Interviewer: The target is YhcF, a GntR-family DNA-binding transcriptional regulator from Actinomycetes.

Target sequence: MFDDRSPIYRQIAEHIKADVLSEALKGDEQVMSTNQYAAFYRINPATAAKAFQQLVDEGVLYKKRGIGMFVSPDARDALRAGRREGFFTDVVDPMVNEAKAIGISLDDVIERIKGEM

Starting nanobody: QVQLQESGGGLVQAGGSLRLSCAASGRVTDRTALGWYRQAPGKEREFVATIIWRDIMTYADSVKGRFTISRDNAKNTVYLQMNSLKPEDTAVYYCAAKELKSLIQVPKKPEDMDYWGQGTQVTVSS

This is the structural model for those sequences.
Amino acid sequence: MFDDRSPIYRQIAEHIKADVLSEALKGDEQVMSTNQYAAFYRINPATAAKAFQQLVDEGVLYKKRGIGMFVSPDARDALRAGRREGFFTDVVDPMVNEAKAIGISLDDVIERIKGEM
Amino acid sequence: QVQLQESGGGLVQAGGSLRLSCAASGRVTDRTALGWYRQAPGKEREFVATIIWRDIMTYADSVKGRFTISRDNAKNTVYLQMNSLKPEDTAVYYCAAKELKSLIQVPKKPEDMDYWGQGTQVTVSS
Repeated sequence: MFDDRSPIYRQIAEHIKADVLSEALKGDEQVMSTNQYAAFYRINPATAAKAFQQLVDEGVLYKKRGIGMFVSPDARDALRAGRREGFFTDVVDPMVNEAKAIGISLDDVIERIKGEM
Repeated sequence: QVQLQESGGGLVQAGGSLRLSCAASGRVTDRTALGWYRQAPGKEREFVATIIWRDIMTYADSVKGRFTISRDNAKNTVYLQMNSLKPEDTAVYYCAAKELKSLIQVPKKPEDMDYWGQGTQVTVSS
């Protein structure tokens, strides 16, 4: 589930954001509490709490006191906007650099992309 | 496709206990959330309890401490042990299932559920 390349709380946050972006999680859906998450995935409760608090601070999740934790109605749109702004710098450029580093022609990359259209 | 069959309902005096069973068949996996809902006459169907995986249980406030949901994955059966029953618990109890798309979903609203059983009547007399 988690690797050691980045802090676990960041990996938790990124997994949840990915589910929101893909619409596996939709606005106003209830999700696990921090304690449920920590118990199920067998991680430090403080680590889960840090990840969930970051998501609340970013407007991805919100808490209803006494009820639970929920996906914010605007979460997907906000995440999409932020991801679009950084898409070329954070995703395309590194992919191109890796293709060059391992000898994959950019023409082959383009043909692969056309196959997904 | 998931098929659900409830059993175990009946008439019981206040303070008594009942155990409901729900046999699930079809495409039941570890990603299949199972739950219990109830509908009293003239009221909307309401959440009672859900179980996700084998050990993540969520309960309505009105039943906490009195009801216990459990799941036997070998038999694809979910149970609702109802203790300290009150007349307010009188309702048709429905088993329901949802295929989870995210590992952290906790479905509660009736409209979140994908499949329903036919229901079993529980009547608690005073």

Designer: Every structure and binding outcome here is a computed prediction, with nothing measured.

Interviewer: The first trial changes the binder's serine 102 to glutamate, numbering sequentially along each chain. What happens?

Designer: Predicted affinity decreases sharply. Ser102, in the CDR3 loop, hydrogen-bonds to target Asp19 and rests against target Ala24 and Leu25. Glutamate would put a longer, negative side chain beside that aspartate, which may be why the variant cannot be placed reliably.

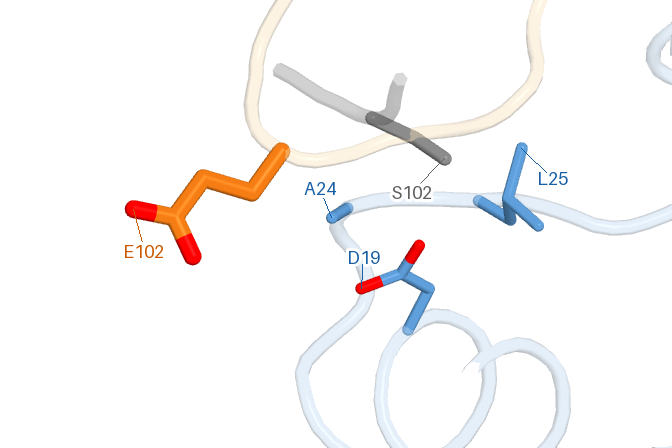
Serine 102 to glutamate, overlaid on the earlier pose, with the old side chain gray, the new one orange, and target Asp19, Ala24 and Leu25 blue. Each close-up shows one of several predicted models, with close polar atoms joined by dashes; the discussion ignores those that don't recur across predictions.

Interviewer: What about lysine 101 to arginine, next door?

Designer: Computed binding goes up, making this the incumbent, the best design so far. Lysine simply lies against target Ala24. Arginine keeps that contact, hydrogen-bonds to the target backbone at Glu23 and Ala24, and forms a salt bridge with target Glu29. These bonds probably outweigh having the target's positive Lys26 alongside.

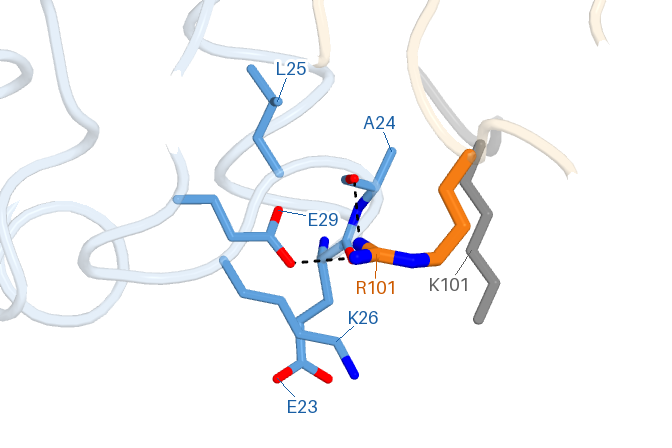
Lysine 101 to arginine, with target Glu23, Ala24, Lys26 and Glu29.

Interviewer: And isoleucine 104 to leucine with lysine 108 to leucine, both in CDR3?

Designer: The pair is predicted to bind far more weakly. In the incumbent, Ile104 occupies a hydrophobic pocket formed by target Ile16, Leu25, Val31, Met32 and Tyr37, while Lys108 lies against target Gln30. The variant has no dependable pose, and this trial cannot separate the two mutations.

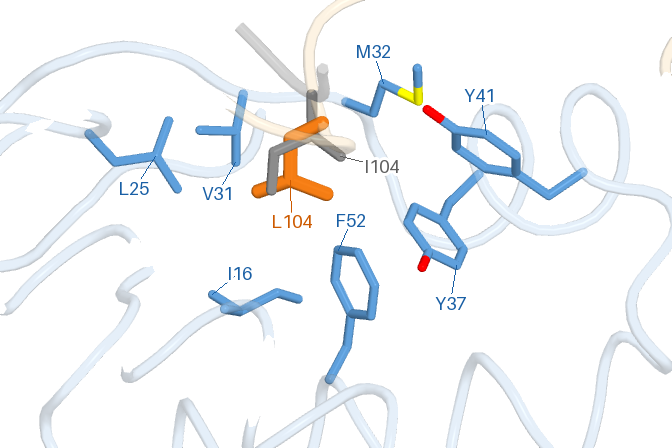
Isoleucine 104 to leucine, with target Ile16, Leu25, Val31, Met32 and Tyr37.

Interviewer: What does lysine 108 to leucine do alone?

Designer: Computed binding goes down steeply. Leucine still touches target Gln30, although binder Arg101 loses its contact with target Lys26. Lysine's charged tip may suit this polar spot better, but the contacts do little to explain so large a drop.

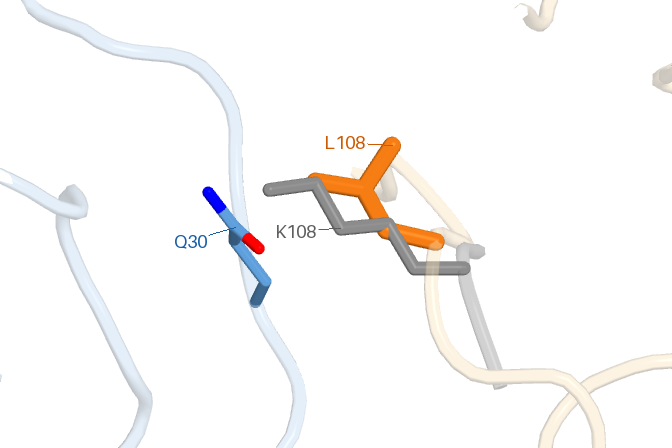
Lysine 108 to leucine, beside target Gln30.

Interviewer: How about threonine 58 to asparagine with isoleucine 104 to methionine?

Designer: Predicted affinity increases, and both mutations join the incumbent. In CDR2, Thr58 only grazes target Gln36 at this stage, whereas asparagine's amide hydrogen-bonds to it. Flexible Met104 keeps the pocket contacts and the backbone hydrogen bond with target Met32, and also reaches target Phe52. Either mutation, or both, could account for the gain.

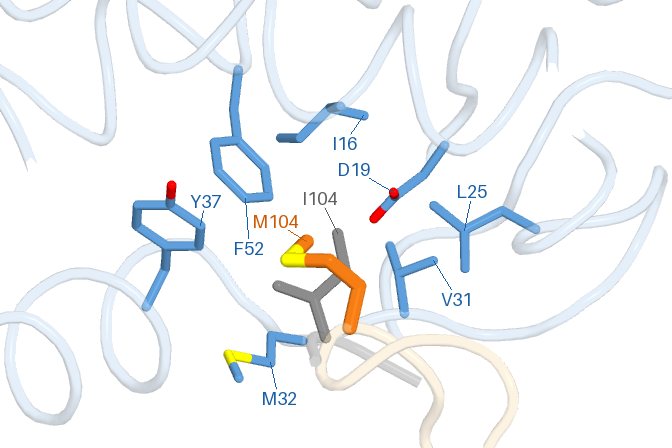
Isoleucine 104 to methionine, with target Ile16, Met32, Tyr37 and Phe52.

Interviewer: What comes of aspartate 55 to threonine, serine 102 to arginine and leucine 103 to glycine?

Designer: Predicted affinity decreases greatly, and no reliable complex emerges. Binder Asp55 and Leu103 have only marginal target contacts, so I suspect replacing the small serine that bonds to target Asp19. Glycine could also loosen the loop.

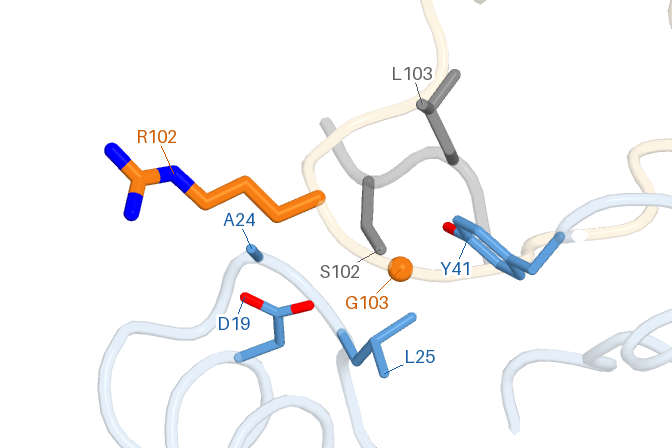
Serine 102 to arginine and leucine 103 to glycine, with target Asp19, Ala24, Leu25 and Tyr41.

Interviewer: And methionine 57 to aspartate, leucine 103 to asparagine and lysine 108 to proline?

Designer: Computed binding goes far down. Asp57 gains a salt bridge with target Arg42, and Asn103 a backbone hydrogen bond with target Tyr41, but the pose shifts. Pro108 makes no steady contact, binder Trp53 moves from target Phe40 to Tyr41, and binder Asn58 loses its bond to target Gln36. The new bonds apparently fail to repay those losses.

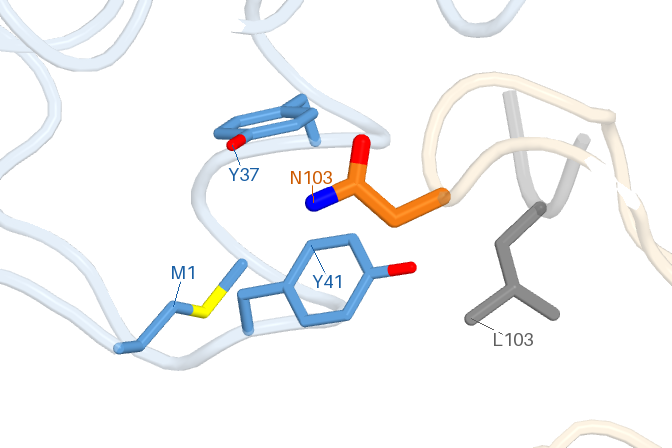
Leucine 103 to asparagine, with target Met1, Tyr37 and Tyr41.

Interviewer: What about methionine 57 to alanine, in CDR2?

Designer: Predicted affinity is essentially unchanged, so the incumbent keeps methionine. Either residue only brushes target Gln36, suggesting that the long side chain contributes little in this design.

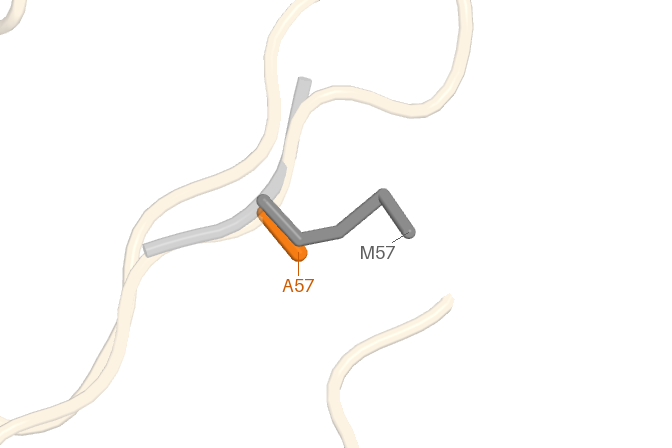
Methionine 57 to alanine, with no target residue near enough to draw.

Interviewer: And leucine 103 to phenylalanine?

Designer: This variant is predicted to bind more tightly and becomes the incumbent. Leucine skims target Met32 and Tyr41, while phenylalanine settles against target Phe40. Binder Ile52 and Arg54 also gain contact with Phe40, and Arg54 hydrogen-bonds to its backbone. The aromatic ring may help gather both loops around that residue here.

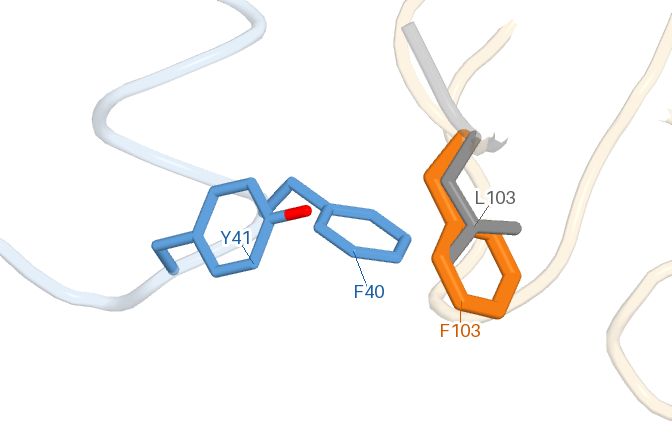
Leucine 103 to phenylalanine, with target Phe40 and Tyr41.

Interviewer: How does methionine 104 to isoleucine fare with lysine 108 to histidine?

Designer: There is a large decrease in predicted affinity. Isoleucine stays in the pocket but falls short of target Phe52, and binder Ile52 and Arg54 lose hold of target Phe40. Histidine, like the incumbent's lysine, scarcely meets target Gln30.

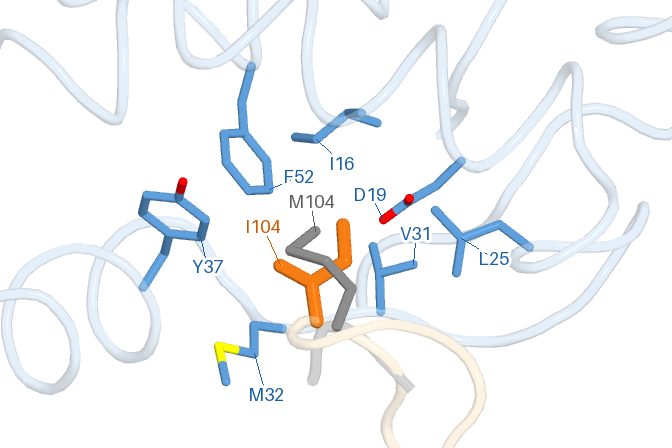
Methionine 104 to isoleucine, with target Ile16, Met32, Tyr37 and Phe52.

Interviewer: What about serine 102 to methionine with glutamine 105 to asparagine?

Designer: Computed binding goes down heavily, leaving the pose uncertain. Methionine cannot reproduce serine's hydrogen bond to target Asp19, and it needs more room. Binder Gln105 has only light contacts here, so position 102 is the likelier cause, though it is not isolated.

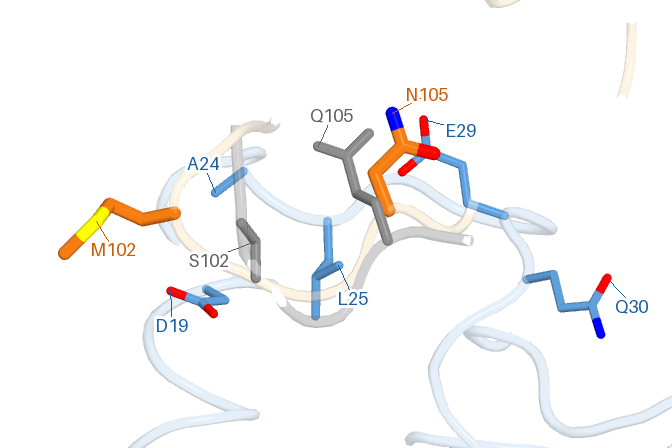
Serine 102 to methionine and glutamine 105 to asparagine, overlaid on the earlier pose, with target Asp19, Ala24, Leu25, Glu29 and Gln30.

Interviewer: And methionine 104 to isoleucine by itself?

Designer: It is predicted to bind much more weakly. Again the contact with target Phe52 goes, as do those of binder Ile52 and Arg54 with target Phe40, although binder Gln105 gains a hydrogen bond to target Glu29. In this incumbent, the mutation is costly even without His108.

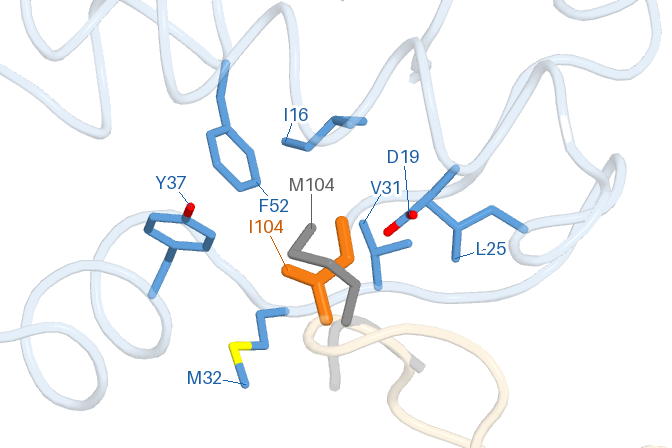
Methionine 104 to isoleucine, with target Leu25, Val31, Met32 and Phe52.

Interviewer: Suppose methionine 104 to isoleucine comes with aspartate 55 to glycine and aspartate 112 to glutamine?

Designer: Predicted affinity decreases, though less steeply. Position 55 has no steady target contact either way, and Gln112 just grazes target Glu29. Ile104 misses target Phe52 and binder Ile52 leaves target Phe40, but binder Arg54 holds on, which may soften the loss.

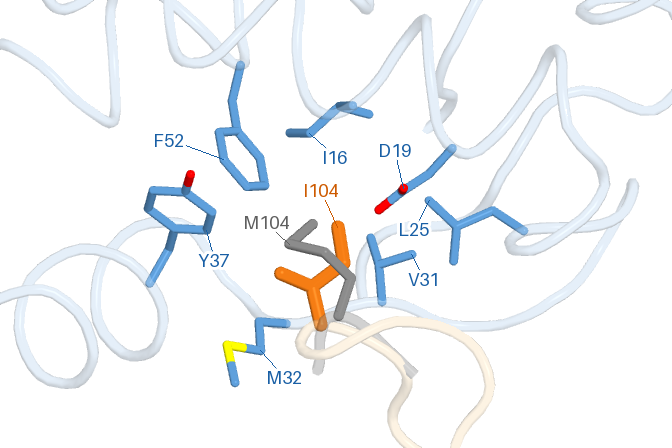
Methionine 104 to isoleucine, with target Ile16, Leu25, Tyr37 and Phe52.

Interviewer: What does methionine 57 to alanine do in the present incumbent?

Designer: Computed binding goes down sharply. Met57 now has a backbone hydrogen bond to target Gln36, which disappears with alanine. Binder Ile52 also loses target Phe40, and binder Ile56 loses target Met32. A previously neutral mutation seems to disturb how CDR2 now sits.

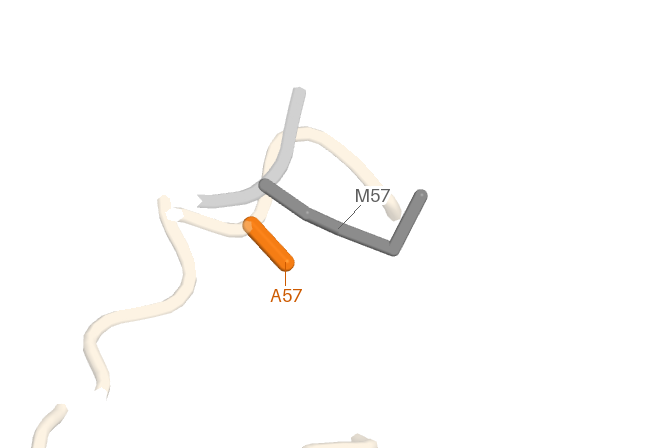
Methionine 57 to alanine, with no target residue close enough to show.

Interviewer: And isoleucine 52 to asparagine, methionine 57 to alanine and methionine 104 to isoleucine together?

Designer: Predicted affinity increases, and all three enter the incumbent, although two are harmful singly. Asn52 lies against target Phe40 as isoleucine does, Ala57 retains the backbone bond to target Gln36, and binder Gln105 gains a bond to target Glu29. Ile104 still misses target Phe52, so that contact is dispensable. Asn52 may help CDR2 stay seated despite the other mutations, but the contacts do not show how.

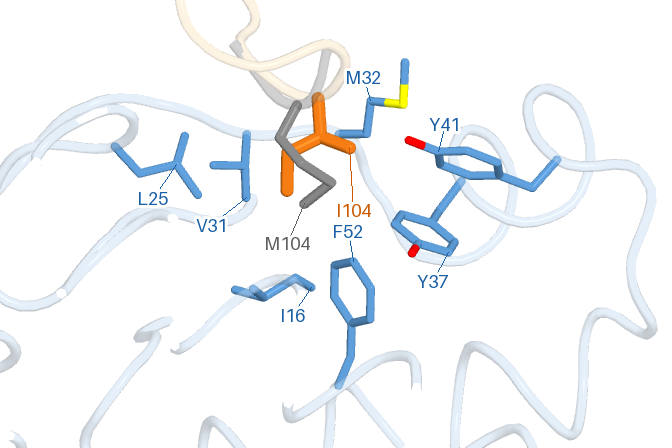
Methionine 104 to isoleucine, with target Ile16, Met32, Tyr37, Tyr41 and Phe52.

Interviewer: What about phenylalanine 103 to leucine?

Designer: Computed binding stays about level, and the incumbent keeps phenylalanine. Leucine now reaches target Phe40 too, so an aromatic ring appears unnecessary in this setting.

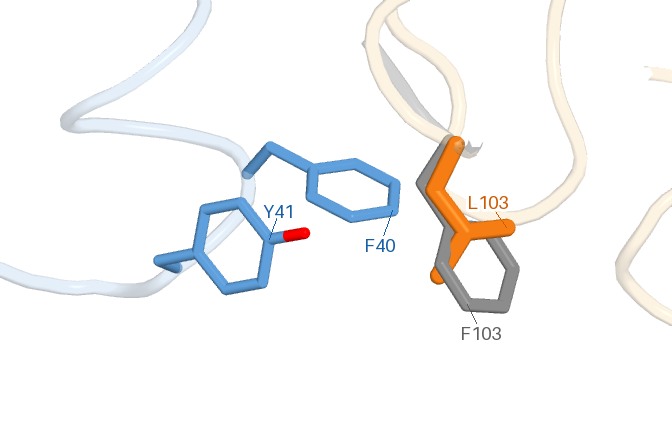
Phenylalanine 103 to leucine, with target Phe40 and Tyr41.

Interviewer: And isoleucine 104 to valine with glutamine 105 to asparagine?

Designer: That variant is predicted to bind far more weakly, with no trustworthy pose. Each side chain loses a carbon. Valine may underfill the pocket, and asparagine may fall short of target Glu29, but their effects cannot be separated.

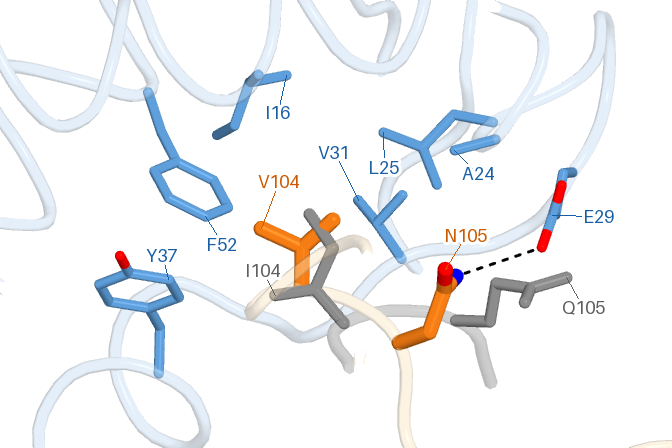
Isoleucine 104 to valine and glutamine 105 to asparagine, with target Ile16, Leu25, Glu29, Val31 and Tyr37.

Interviewer: Which design is best overall?

Designer: The incumbent, which differs from the start by Asn52, Ala57, Asn58, Arg101 and Phe103, and is predicted to bind far more tightly.

Its sequence: QVQLQESGGGLVQAGGSLRLSCAASGRVTDRTALGWYRQAPGKEREFVATINWRDIANYADSVKGRFTISRDNAKNTVYLQMNSLKPEDTAVYYCAAKELRSFIQVPKKPEDMDYWGQGTQVTVSS

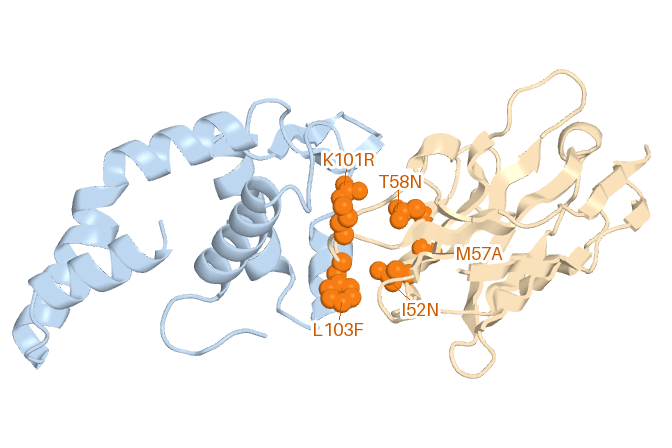
The final complex, with the target pale blue, the binder pale orange and side chains that differ from the start as orange spheres.

Interviewer: What does this target want from a binder?

Designer: The predictions favor isoleucine or methionine at binder position 104, depending on the surrounding sequence, to fill the hydrophobic pocket. Backbone hydrogen bonds tie that residue and binder Val106 to target Met32 and Gln30. Nearby, they favor a small serine at 102 for target Asp19, arginine at 101 and glutamine at 105 for target Glu29, and lysine at 108 for target Gln30. Binder Asn52, Trp53, Arg54, Ile56 and a phenylalanine or leucine at 103 surround target Phe40, while binder positions 57 and 58 hydrogen-bond to target Gln36.

They disfavor larger residues at 102, replacing Lys108, and shortening 104 and 105 together. Positions 52, 57 and 104 are best judged jointly, since mutations that lower predicted affinity alone can belong to a combination that raises it.